A site that mixes exposed aromatic side chains with charged and polar ones poses a double problem: a binder must cover the oily patches without stranding their polar neighbors away from water. The target here, a HEAT repeat domain-containing protein from Flavobacteriales, presented such a surface along its helices.

Target sequence: MSKHILGLTSKEDGVVSKALRTIHDKGTQASIRPLLEAFAARKDDALREEMLGMLSSMKLSAAEDIFLEALSDPKLAHVAGDILQCLWSCGFMCDGRLALVVEVACQGDFKQAMEGATLLEQVETVQDEKDLLEAQVIVGEAMGDASKKGIAPFLEGMKAHLAMLQDTLM

Starting minibinder, 74 residues: SAEELKEKIIEAFEEYRESGGSRFADMFFGFIAYLSDEGLDPTDALAFFLENLSEEELEQFLKWLERRLERARQ

Predicted complex (target, then binder):
């Protein structure tokens, strides 16, 4: 196990800070999941914000699948909104995975809905009709759920964008 | 406070609209635009929506809007 990956979970902030500099300078796709896990486990402080900033500016294409797989991980459910933020901040289109994005966005959490709707906005085309139809069903079910009134503007926005994407299939 | 957060959100929203950011948010604010067809302008529709949010949700929304403002300036 790499020394800088072990440093991410240190109780000493100086060790964490050095690990982050090393990942910034020399990080590979193997660094991404450990960095995400360290972020998820860390107290709300400046180093946590630095971790999120690094995750939100990943240039490695491998980050997309790592973040998408993390959306399905129950151990990371409490940071699902942050993961959605990372996906759109990195510019990932999540092709073929719209139903997953929408499922997470529609769970009722305000940040998840807000960041998921933002991610969906940047998707301009769709090739997988089954993925699109599934996403539309998920949004429609959430719109009928009274407990989710607090995220209604994001649900309306997602519904409208999915309808526009459906038109691109023709 | 919740009142201070709502005021900051309204100010940030107005700046975002003036910078051309409204096109970036048009899809997401479709619900607010619907309320505007009921006789509310977008700022009033937003203010009405914000009355339903917790302080934590207001903080999340403000941070999100500020990030979008920064991107619009670039």

All structures and binding effects below were computed rather than measured, so however reasonable they seem, they remain predictions. Each design was made from, and compared with, the best one so far, called the baseline.

## Design 1: four positions

For F28->V/E57->Q/E59->K/R71->K, the predicted binding verdict was favorable. On binder helix 2, F28 had rested against target F154, whereas the smaller valine met target A117 and E121. On helix 5, K71 kept the arginine's contact with target W88 and added a hydrogen bond to the target's S89 backbone. Binder Q57 stayed on target F110, position 59 still had no steady partner, and binder R68 gained packing against target T118. The valine's fit and the new hydrogen bond may both have helped, but neither was isolated. All four mutations entered the baseline.

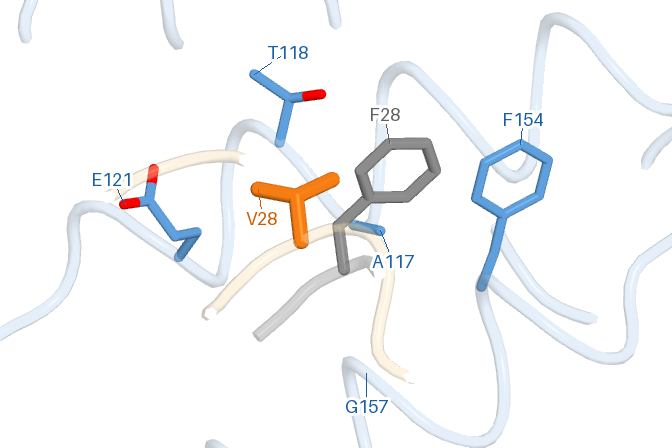
F28->V, with the old side chain in gray, the new one in orange and target residues including A117, E121 and F154 in blue. These views use one predicted model apiece and draw its polar contacts as dashes; the text goes by what most predictions agree on, which may be fewer bonds.

## Design 2: positions 27, 63 and 71

With M27->Q/K63->R/K71->D in place, the modelled binder engaged the target far worse than the baseline did. Binder M27 had lain against target E121 and H161; glutamine only grazed E121. Position 63 lost a marginal contact with target E49. D71 scarcely reached target W88 and lost the S89 bond, which a carboxylate cannot donate, while binder R67 left target Q85. The set was discarded.

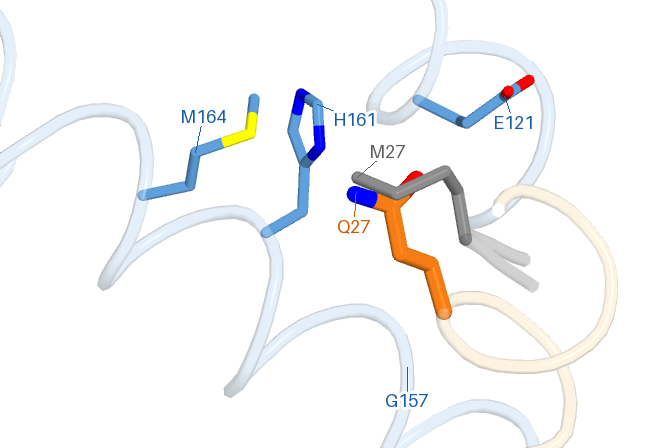
M27->Q beside target E121, G157, H161 and M164.

## Design 3: along helix 5

Set against the baseline, Q60->I/F61->Q/K71->R was far inferior in predicted binding and was dropped. Binder Q60 had contacted target K111, F61 had covered target F110 and M114, and K71 had held target W88 and S89. The variant could not be placed reliably, so its contacts were unknown. A polar glutamine facing a hydrophobic patch was one possible cause.

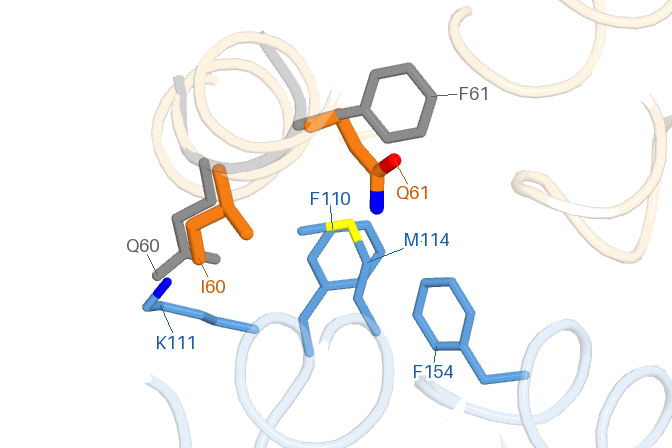
Q60->I/F61->Q laid onto the earlier design's pose, near target F110, K111, M114 and F154.

## Design 4: lysine at 24

With F24->K, the binder roughly matched the baseline in the predictions. The helix 2 phenylalanine had leaned on target E121, and lysine instead formed a salt bridge with target E124. One interaction apparently paid for the other, and F24 stayed.

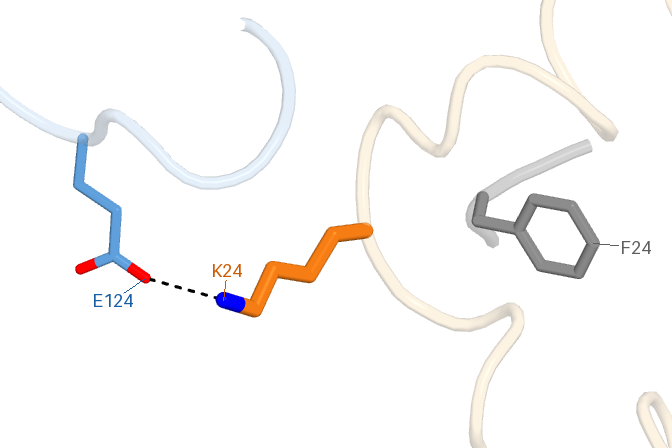
F24->K near target E124, with the old binder laid onto the new pose.

## Design 5: valine at 61

With F61->V applied, binding was predicted to be enhanced. The helix 5 phenylalanine had touched target F110 and M114, while valine touched only F110. Losing a contact does not explain a gain, though a smaller hydrophobic group may have let the helix settle more comfortably. V61 joined the baseline.

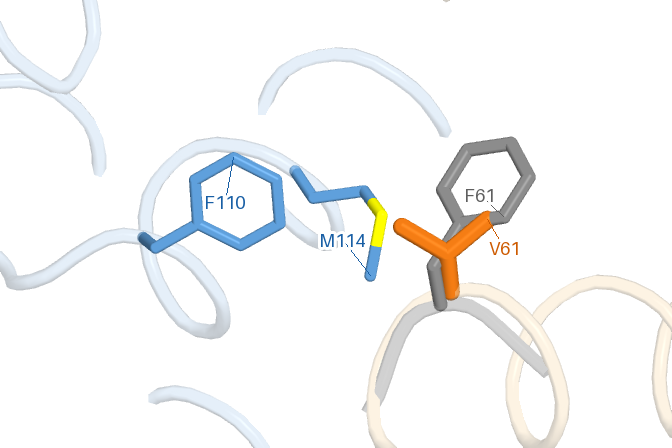
F61->V beside target F110 and M114.

## Design 6: positions 25, 26 and 63

For A25->V/D26->E/K63->R, the computed verdict was strongly favorable. Binder positions 25 and 26, on helix 2, had no steady target contact before or after, and R63 preserved the lysine's salt bridge with target E49. Elsewhere, binder F24 gained contact with target T118 as binder R68 lost it, and binder R67 reached target W88. The mutated residues' own contacts did not explain so large a gain; a subtle reseating of the helices may have. All three were carried forward.

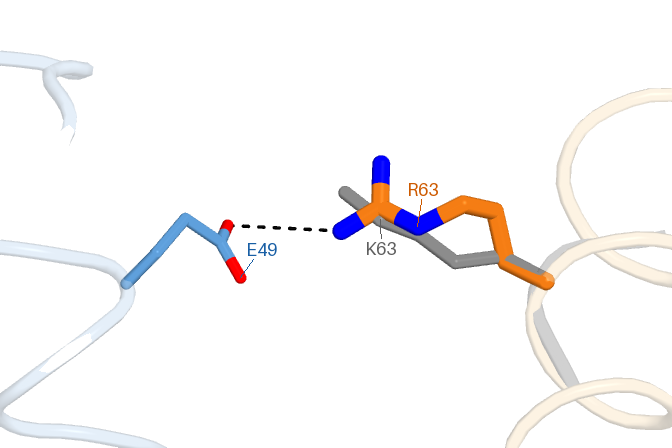
K63->R beside target E49.

## Design 7: tryptophan at 68

With R68->W in place, predicted engagement of the target was far worse than the baseline's. Both side chains reached from helix 5 to target W88, but binder V28 lost target A117, and binder K71 lost its bond to target S89. The rigid indole probably displaced contacts that a flexible arginine had allowed. R68 was retained.

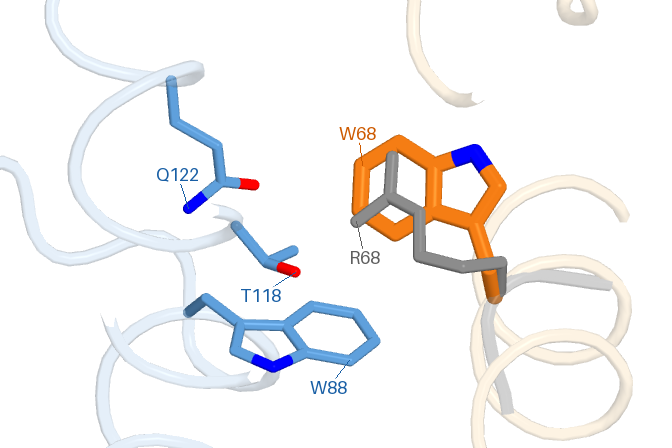
R68->W near target W88, T118 and Q122.

## Design 8: positions 29, 53 and 68

Compared with the baseline, F29->Y/L53->H/R68->V had far inferior computed binding and was rejected. F29, on binder helix 2, had nestled against target M114 and F154, but tyrosine found no steady partner. The binder's loop residue H53 still met target F110, and V68 still met target W88, yet binder F24 lost target T118, E121 and Q122. A hydroxyl is costly to bury and may have unseated helix 2, although the other mutations could have contributed.

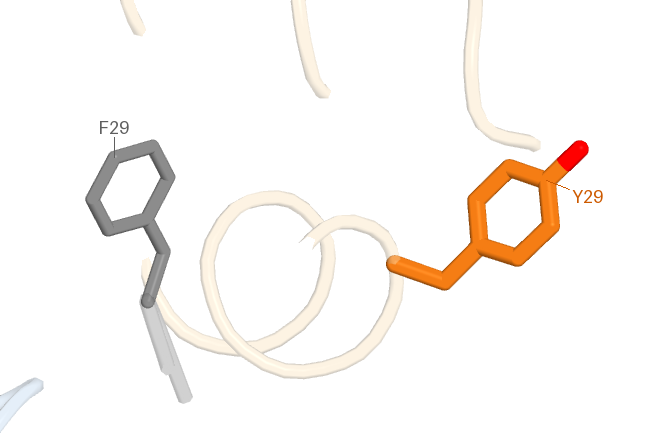
F29->Y with the old binder laid onto the new pose and no target residue close enough to draw.

## Design 9: positions 24, 29, 30 and 57

Carrying F24->Y/F29->Y/G30->D/Q57->F, the binder was predicted to underperform the baseline by a wide margin. The two phenylalanines had covered the target from M114 to Q122 and across to F154. The binder's loop residue G30 had skimmed target P153 and G157, and Q57 had met target F110. No dependable arrangement emerged for the variant, so a penalty for added polarity around helix 2 was only a guess. Nothing was kept.

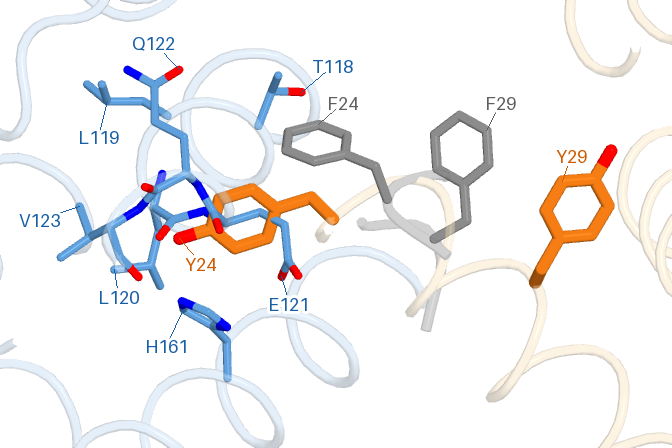
F24->Y/F29->Y laid onto the earlier design's pose, near target residues including T118, E121 and Q122.

## Design 10: positions 28, 29 and 57

With V28->F/F29->P/Q57->E applied, expected binding was sharply reduced. Binder V28 had fitted among target A117, T118, E121 and F154, where phenylalanine made no lasting contact. P29 traded target M114 and F154 for E121, while E57 stayed on target F110. Binder F24 also lost its contacts. Extra bulk next to a helix-breaking proline plausibly distorted helix 2, and the baseline stood.

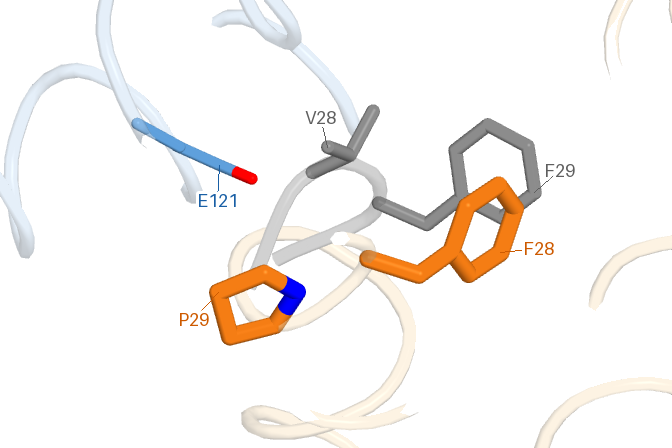
V28->F/F29->P near target E121, with the old binder laid onto the new pose.

## Design 11: position 24 revisited

When F24->K was set against the current baseline, its predicted binding was inferior. Binder F24 now spanned target T118, E121 and Q122; lysine kept only E121, with no salt bridge, and binder M27 lost its own contact there. The same mutation had been neutral in design 4, when the ring covered less surface, suggesting that its cost depended on how much work F24 was doing. Phenylalanine remained.

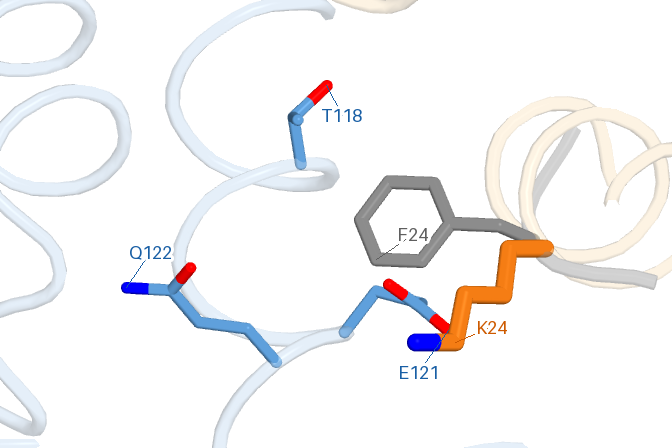
F24->K beside target T118, E121 and Q122.

## Design 12: along helix 2

For F24->N/M27->F/V28->F, the modelled verdict was strongly unfavorable. Binder N24 held none of the ring's former contacts, while F27 and F28 merely brushed target E121, on which methionine and valine had rested. Aromatic bulk farther along the helix apparently could not replace F24 and the compact V28. None was adopted.

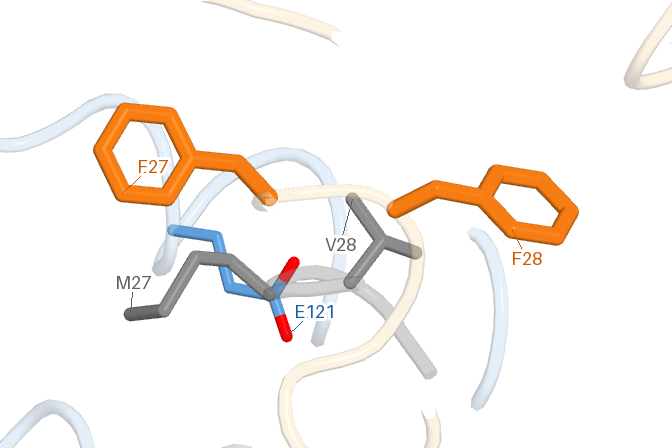
V28->F/M27->F near target E121, with the old binder laid onto the new pose.

## Design 13: positions 64, 68 and 71

With W64->M/R68->L/K71->A in place, the binder was predicted to engage the target far worse than the baseline. Binder W64 had covered target M114 and T118 and hydrogen bonded to the latter; methionine, lacking the indole NH, kept only M114. L68 still met target W88, but A71 reached neither it nor S89. Binder F29 also left target M114 and F154. Removing these hydrogen bond donors from helix 5 likely contributed, and the set was dropped.

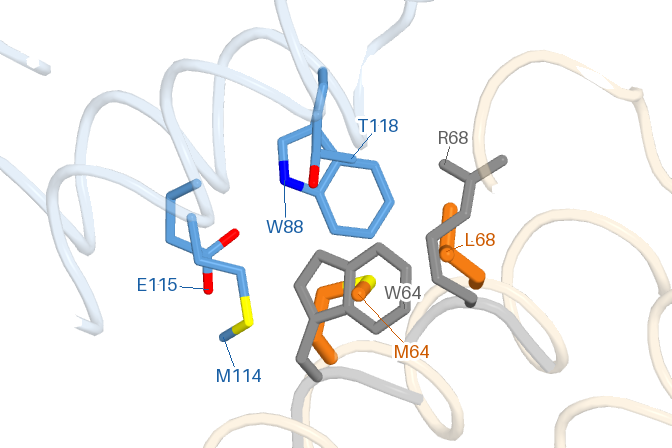
W64->M/R68->L near target W88, M114, E115 and T118.

## Design 14: positions 27, 28 and 68

Against the baseline, M27->R/V28->R/R68->L proved far inferior in computed binding. Neither arginine formed a salt bridge with target E121: R27 moved to target M164, and R28 gave up the valine's niche for a hydrogen bond to target Q122. L68 stayed on target W88. Binder F31 and F49 gained target F154, but binder F24 lost its contacts, suggesting that long, charged side chains had shifted helix 2. The baseline was unchanged.

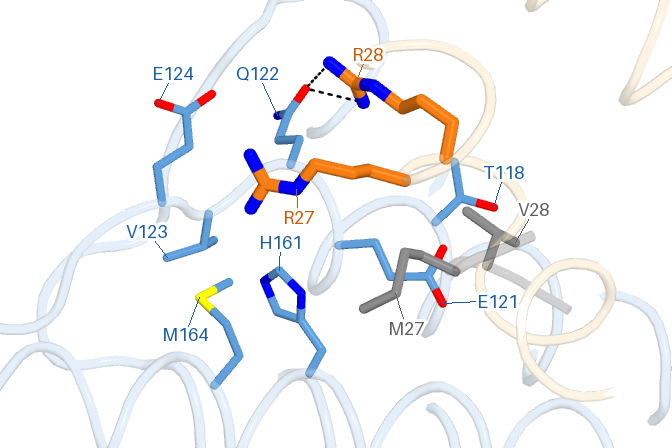
V28->R/M27->R near target E121, Q122 and M164, with the old binder laid onto the new pose.

## Design 15: positions 27, 29, 68 and 71

With M27->R/F29->R/R68->L/K71->R, the binder fell far short of the baseline in predicted binding. R27 only skirted target E121 and Q122, and R29 abandoned target M114 and F154, a hydrophobic patch presumably ill suited to a charge. L68 kept target W88, whereas R71 left W88 and S89 to hydrogen bond with target Q122. Binder F24 again came away, and new contacts from binder F31 and Y34 evidently did not compensate. These mutations were discarded.

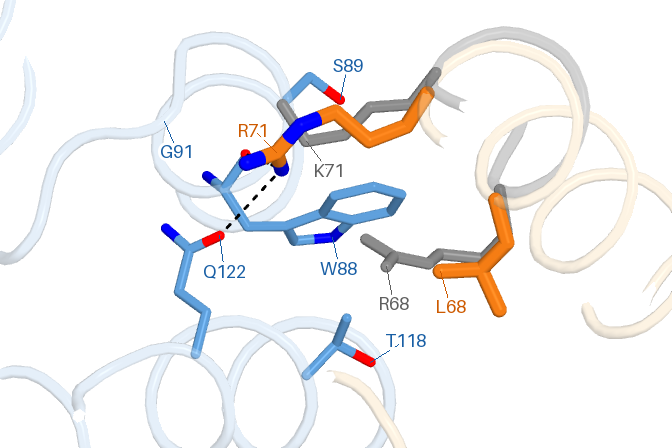
K71->R/R68->L near target W88, S89, T118 and Q122.

## The resulting binder

Design 6 was the best overall, with far better predicted binding than the start and a confidently modelled interface. It carried A25->V/D26->E/F28->V/E57->Q/E59->K/F61->V/K63->R/R71->K.

Final sequence: SAEELKEKIIEAFEEYRESGGSRFVEMVFGFIAYLSDEGLDPTDALAFFLENLSEEQLKQVLRWLERRLEKARQ

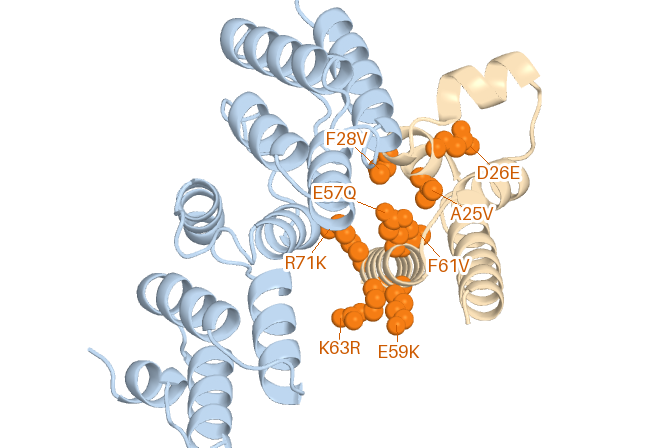
The whole final complex, with the target in pale blue, the binder in pale orange and side chains that differ from the start as orange spheres.

## What the predictions favored

On binder helix 2, the predictions favored nonpolar side chains of the right size: an aromatic F24 across target T118, E121 and Q122, a flexible M27 on target E121, a compact V28 beside target A117, and F29 against target M114 and F154. Target F110 was covered by binder F49, L53, Q57 and V61, with valine preferred to phenylalanine at 61.

On helix 5, they favored side chains that combine packing with polar groups: W64 bonded to target T118, R63 paired with target E49, and the long, basic R67, R68 and K71 gathered around target W88, with K71 also bonding to the target's S89 backbone.

The clearest things to avoid were tryptophan at binder position 68 and, once the ring there was fully engaged, lysine at 24. Evidence from combined mutations, and therefore less certain, also argued against bulk or charge at 27 and 28, polar groups or proline at 29, glutamine at 61, and removing the hydrogen bond donors at 64 and 71.